Interviewer: The target is a transcriptional regulator from Methylobacterium.

Target sequence: MTGRPRTDFLARVRESWPDPPDWVVALAEACTSKTQGEVARLIGYSPSAVSATLANKYTGDVAEIAERTRGAFLGQHVVCPRKGRMRRDVCMAWQAKPFAQTSSDRVAMFHACRSGCPHSRLKEG

Starting binder: DRLRAALRLFLTYHEQLDRAEDAGDQERAQAASDRYDPLFPRELLFRILREGAEVAARSPELRRRYRAFMARHGDYFRELLASQ

Backbone model:
Amino acid sequence: MTGRPRTDFLARVRESWPDPPDWVVALAEACTSKTQGEVARLIGYSPSAVSATLANKYTGDVAEIAERTRGAFLGQHVVCPRKGRMRRDVCMAWQAKPFAQTSSDRVAMFHACRSGCPHSRLKEG
Amino acid sequence: DRLRAALRLFLTYHEQLDRAEDAGDQERAQAASDRYDPLFPRELLFRILREGAEVAARSPELRRRYRAFMARHGDYFRELLASQ
Repeated sequence: MTGRPRTDFLARVRESWPDPPDWVVALAEACTSKTQGEVARLIGYSPSAVSATLANKYTGDVAEIAERTRGAFLGQHVVCPRKGRMRRDVCMAWQAKPFAQTSSDRVAMFHACRSGCPHSRLKEG
Repeated sequence: DRLRAALRLFLTYHEQLDRAEDAGDQERAQAASDRYDPLFPRELLFRILREGAEVAARSPELRRRYRAFMARHGDYFRELLASQ
């Protein structure tokens, strides 16, 4: 009696994505080395959202899940002109913060992200 | 008193930011900012800056924490207050 095949997450991606992006491959690799539930928890999504993404069927904000996945599993980093090396998802979070004067860091980051930073996505609007 | 409670929260915020910066942990810094920044609209922030030393003097705990806060951040906040 053959047992049921273990889920081959990379095969699912290859079947479902004509040209899978690096973050989707990384998501599948993470599911292979961890559980799908643990992977979902690490990026802040449900297991069903992870499954749908691997099947190329996620109906939510694909750009957001992509950035969470890159930050968690690819180790993609940027070199922030002000703060040095950081994960891309951390960089995105700094860009999104409104102006605040509660600390010098908040003022400086607000302006740094808007003053020609090569990693800024704010002008993409 | 309401201002004393606000000062305590403001000091807690900056202590968390300092620990995050000392550890190089930008995720922790962002979490602290997200949690605490909405609690300090401009009017309350400037009231804390104007009256914080007097309020802190009423409690040995707050006096010690406020002194440490001002040693590290006082130049920025003094300039901010003066620019008003």

Designer: Every structure and outcome here comes from computational prediction, not measurement.

Interviewer: The first candidate edits the binder from L to F at position 17, F to Q at position 46 and F to N at position 77. L17 grazes the target's S103, F46 grazes its Q101, and F77 rests against its T102. Is the set a help, a hindrance or neither?

Designer: Neither, by prediction, so the starting design remains the current lead. F17 meets the target's W94 and D105, while Q46 and N77 make no lasting contact. Elsewhere, binder Y13 settles against T102, and binder E21 pairs with the target's K83 but nears the like-charged D105. Gains and losses may cancel.

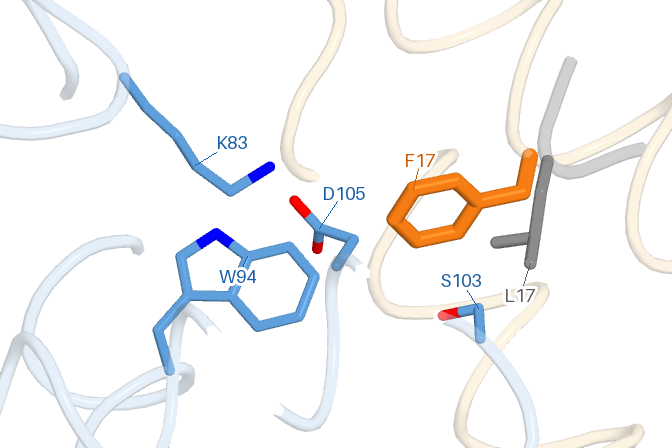
L to F at position 17 beside target K83, W94, S103 and D105, with the old side chain gray, the new one orange and target residues blue. In every panel, a dashed line is a polar contact in that particular model; the description keeps to bonds found in a majority of the models.

Interviewer: Next come H to Q at position 14 and L to F at position 45. In helix 1, H14 hydrogen-bonds to the backbone of the target's T102 and touches S103. In helix 3, L45 lies against the target's Q101 and T102. Is the pair likely to hurt the interaction?

Designer: No, it is predicted to help, and this becomes the current lead. Q14 keeps the backbone bond, F45 keeps the same neighbours, and binder Y13 gains a hydrogen bond to T102. The larger ring may cover this target loop better, though neither edit can take the credit alone.

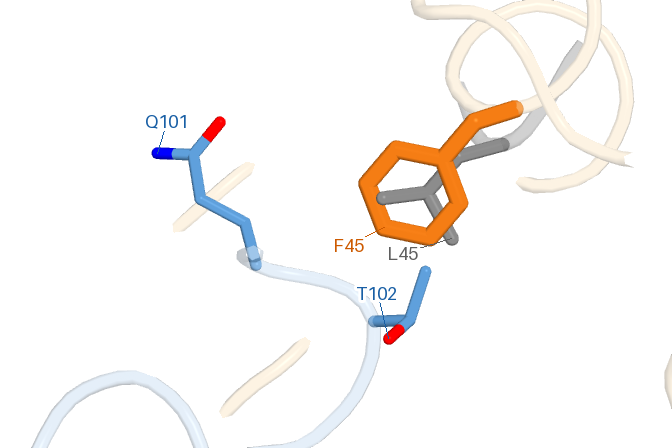
L to F at position 45, with target Q101 and T102.

Interviewer: Take Q to L at position 14, D to R at position 34 and F to Y at position 77. Q14 and F77 contact the target's T102, and D34, in helix 2, forms a salt bridge with its K97. Does binding improve, suffer or hold?

Designer: It likely suffers badly, with no reliable binding arrangement predicted. Leucine's side chain cannot hydrogen-bond, arginine puts positive charge near a lysine, and tyrosine adds a hydroxyl at a packing site. Any of these could be responsible.

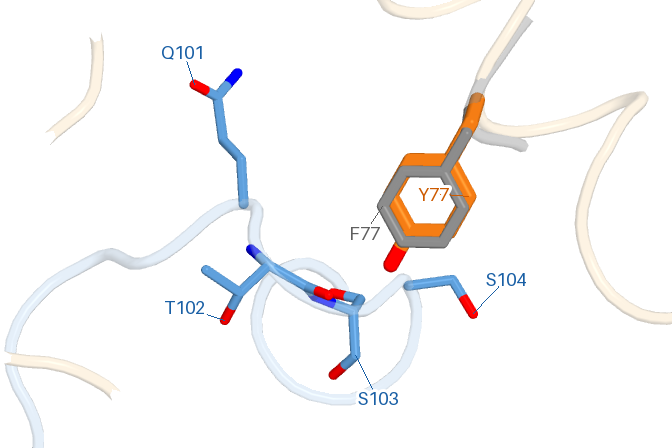
F to Y at position 77, overlaid on the earlier pose, with target Q101, T102, S103 and S104.

Interviewer: Consider D to E at position 34, F to L at position 45 and Y to F at position 76. D34 pairs with the target's K97, and F45 covers its Q101 and T102. Y76, in helix 4, bonds to the Q101 backbone and touches S103 and S104. Tighter or looser than the current lead?

Designer: Far looser by prediction, and the binder's placement becomes uncertain. E34 keeps the charge and L45 is the starting residue, so I suspect the lost hydroxyl at 76, but this candidate cannot separate them.

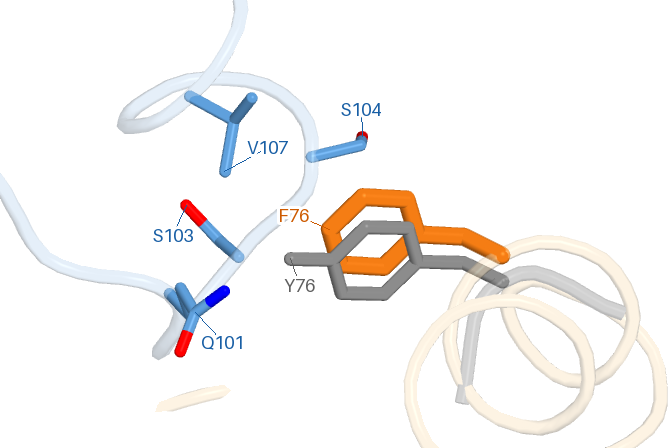
Y to F at position 76, with target Q101, S103, S104 and V107.

Interviewer: Would Q to E at position 14, on its own, hurt the binder's grip? Q14 bonds to the backbone of the target's T102.

Designer: Yes, predicted binding weakens sharply, and no convincing complex emerges. Glutamate is about glutamine's size but is charged and cannot ordinarily donate a hydrogen bond. Histidine and glutamine both can, so I infer that the target's backbone wants a donor here.

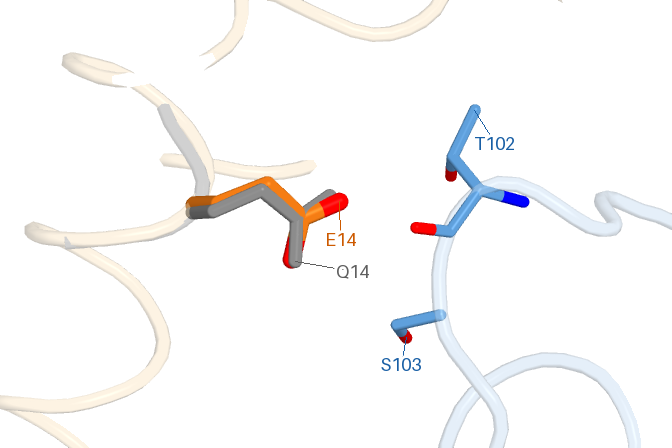
Q to E at position 14, overlaid on the earlier pose, with target T102 and S103.

Interviewer: What about Y to F at position 76 alone? Y76 bonds to the target's Q101 backbone and lies against S103 and S104. Is that an upgrade?

Designer: No, it is a large predicted downgrade. F76 still touches S103 and S104 and also meets the target's V107, but the hydrogen bond is gone. Since only the hydroxyl is removed, that bond appears to matter in a way ring packing cannot replace.

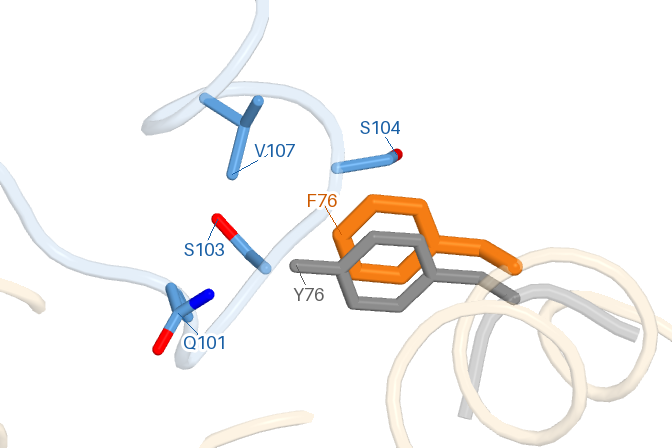
Y to F at position 76, with target Q101, S103, S104 and V107.

Interviewer: Further along helix 4, L80 sits against the target's Q101. What is your verdict on L to F at position 80?

Designer: A major hindrance in the prediction, leaving no dependable pose. There are no new contacts to interpret, but a bulky, rigid ring may not fit where leucine does.

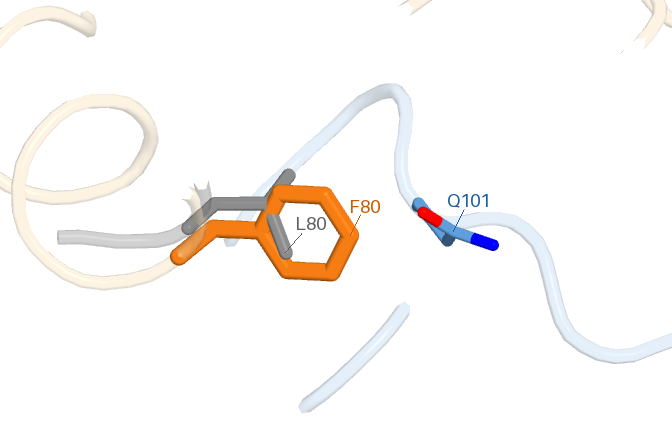
L to F at position 80, with target Q101.

Interviewer: Another candidate has Q to R at position 26, S to T at position 33 and F to L at position 77. Q26 touches the target's K83 and V90 and hydrogen-bonds to its W94. S33 bonds to the target's R106, and F77 meets its T102. Is this likely to hurt?

Designer: Yes, it is expected to hurt greatly, and the binder finds no clear seat. Arginine near K83 could be repelled and would be a poor partner for W94's hydrogen-bond donor, but the other edits may contribute.

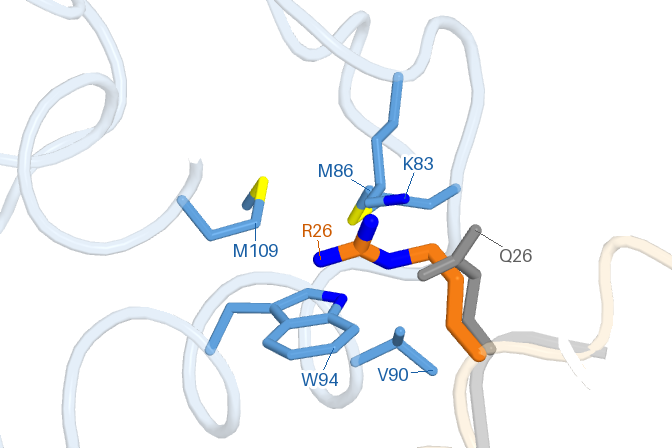
Q to R at position 26, overlaid on the earlier pose, with target K83, M86, V90, W94 and M109.

Interviewer: Now Q to D at position 30, R to L at position 78 and L to A at position 80. Q30 bonds to the backbone of the target's V90 and lies against its W94 and K97. R78 has no regular partner, and L80 touches the target's Q101. What is your estimate?

Designer: They likely impair binding, and the modelled pose shifts. D30 forms salt bridges with the target's K97 and R106 but leaves V90 and W94. Neither L78 nor A80 holds a contact. Binder F10, L17 and D34 gain contacts, while Q26 loses its hold on K83, V90 and W94. The new charge pairs apparently do not repay the losses.

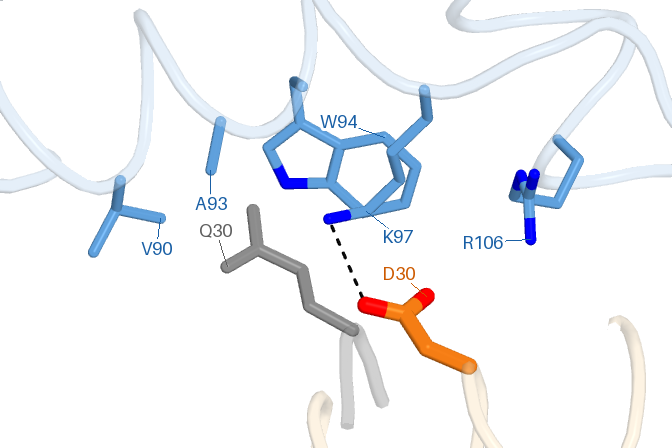
Q to D at position 30, with target V90, A93, W94, K97 and R106.

Interviewer: Try E to N at position 27 with Q to E at position 30. E27 pairs with the target's R87, touches its V90 and sits near its like-charged D89. Q30 contacts V90, W94 and K97. Tighter or looser?

Designer: Much looser, the prediction says, with no trustworthy placement. N27 cannot form the salt bridge, and E30 brings charge to a partly nonpolar patch while giving up a hydrogen-bond donor. Either could be costly.

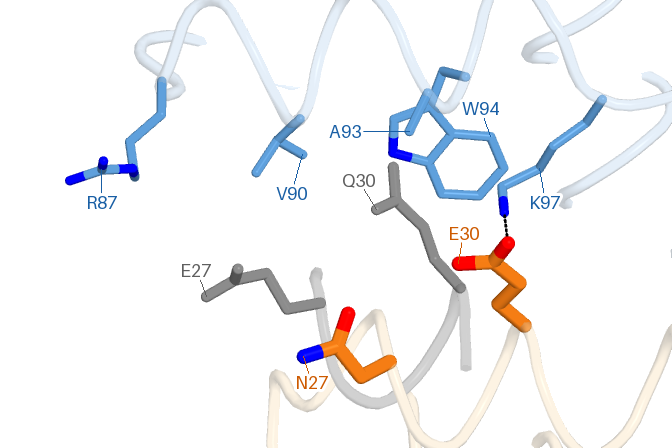
Q to E at position 30 and E to N at position 27, with target R87, V90, A93, W94 and K97.

Interviewer: Would F to N at position 45 with F to W at position 77 hurt the grip? Both rings lie against the target's T102, and F45 also meets its Q101.

Designer: Yes, the predicted grip is far weaker and the pose unresolved. Asparagine offers little nonpolar surface, and tryptophan may crowd the loop, but their effects cannot be told apart.

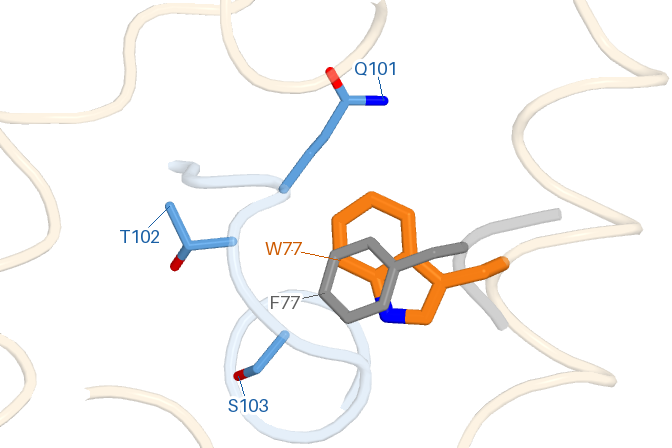
F to W at position 77, with target Q101, T102 and S103.

Interviewer: Is Q to N at position 14 an upgrade? The glutamine there bonds to the target's T102 backbone.

Designer: No, it is a predicted downgrade. N14 only brushes T102 and the target's S103, and binder Y13 loses its bond to T102 as well. Binder E21 gains a salt bridge with the target's K83 but approaches its D105. The same amide on a chain one carbon shorter seems unable to reach, so length probably matters too.

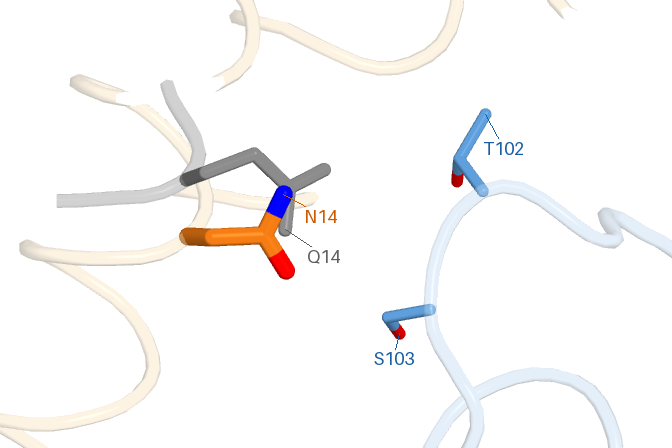
Q to N at position 14, with target T102 and S103.

Interviewer: Then F to Y at position 10 and Y to I at position 76. F10 just skims the target's T102, while Y76 bonds to its Q101 backbone and touches S103 and S104. Help, hindrance or neither?

Designer: A severe hindrance by prediction, with no credible docking. Isoleucine lacks both the ring and the hydroxyl, which fits the result for F76. Y10 cannot be judged separately.

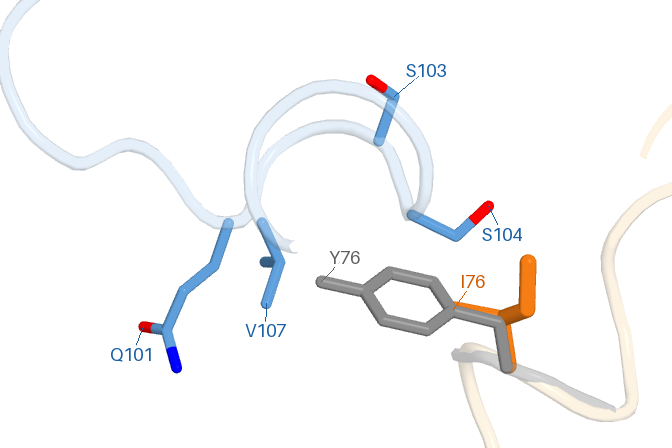
Y to I at position 76, overlaid on the earlier pose, with target Q101, S103, S104 and V107.

Interviewer: In helix 2, A29 touches the target's W94. Is A to Q at position 29 likely to hurt?

Designer: No, it should help according to the prediction, and this is now the current lead. Q29 stays against W94 and adds a hydrogen bond to the target's D105. Its length probably lets it reach a polar partner while keeping the packing.

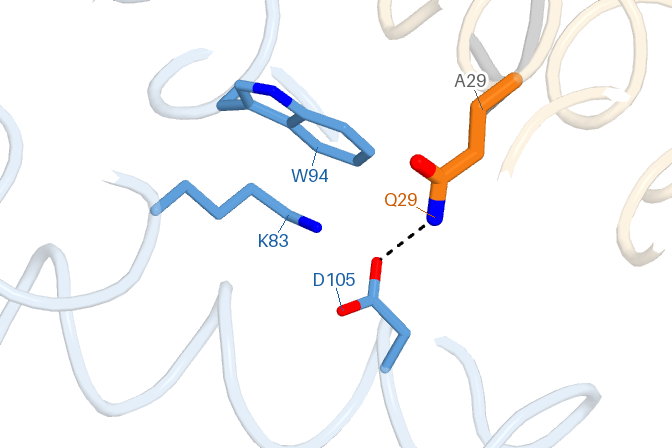
A to Q at position 29, with target K83, W94 and D105.

Interviewer: Does F to K at position 45 improve, impair or maintain binding? F45 covers the target's Q101 and T102.

Designer: It likely impairs it greatly, and no firm pose is predicted. Leucine and phenylalanine both pack here, so the site seems to want a nonpolar side chain. Lysine's charge would be costly to bury.

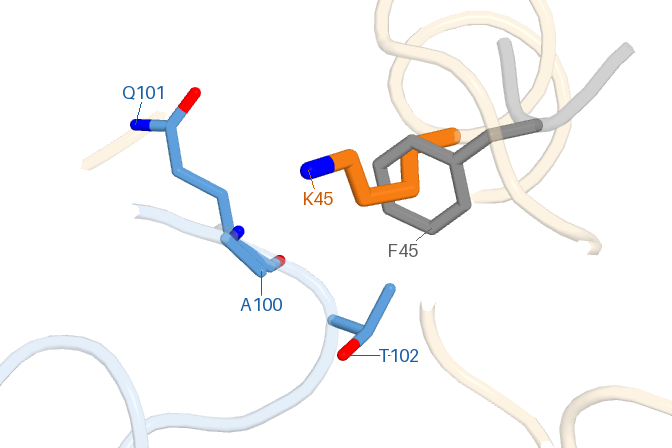
F to K at position 45, with target A100, Q101 and T102.

Interviewer: Consider Q to A at position 29, Q to M at position 30 and S to T at position 33. Q29 contacts the target's W94 and D105, Q30 its V90, W94 and K97, and S33 bonds to its R106. Tighter or looser than the current lead?

Designer: Tighter, by prediction, so it takes over. A29 has no lasting contact, but M30 lies against the target's A93, W94 and K97, with a backbone hydrogen bond to R106. T33 rests against R106. Binder D34 adds a salt bridge to R106 as D37 loses one. Binder F10 settles onto the target's T102, while D37 loses packing there and Y76 leaves S103. Methionine plausibly suits this partly nonpolar patch, though no edit is isolated.

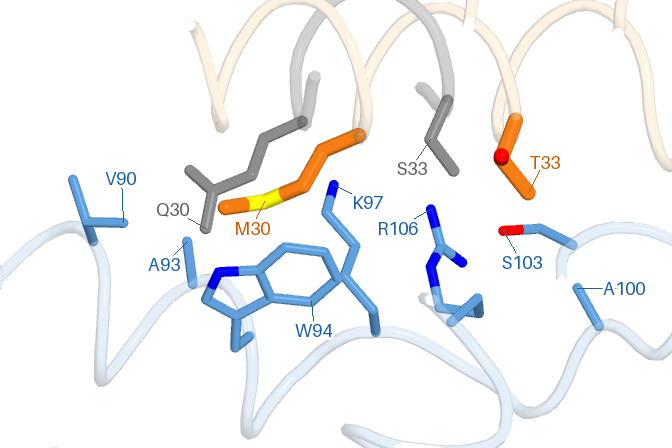
Q to M at position 30 and S to T at position 33, with target V90, A93, W94, K97, A100, S103 and R106.

Interviewer: Which design is best overall?

Designer: That one, which is predicted to bind far better than the start. It carries Q14, M30, T33 and F45, with position 29 back to alanine.

Final binder: DRLRAALRLFLTYQEQLDRAEDAGDQERAMAATDRYDPLFPRELFFRILREGAEVAARSPELRRRYRAFMARHGDYFRELLASQ

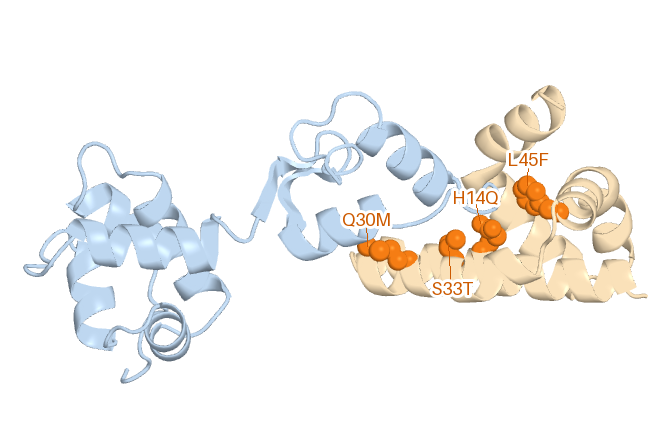
The final complex, with the target pale blue, the binder pale orange and side chains that differ from the start as orange spheres.

Interviewer: What does this target want from a binder?

Designer: The predictions favor enclosing the target's loop at Q101 and T102. On the binder, that means a neutral donor with enough reach at 14, tyrosine's hydroxyl at 76, a nonpolar side chain at 45 and leucine rather than phenylalanine at 80. Binder F10 and F77 add packing, and Y13, D37 and R42 add hydrogen bonds.

Along helix 2, they favor Q26 bonding to the target's W94, M30 packing beside it, T33 against its R106, and acidic residues at 27 and 34 facing its R87, K97 and R106. Glutamine at 29 helps in the Q30 design but is absent from the best one.

The clearest things to avoid are glutamate or asparagine at 14, lysine at 45, losing the hydroxyl at 76 and a ring at 80. Acids at 30 and arginine at 26 or 34 also look unfavorable, though they appear only alongside other edits.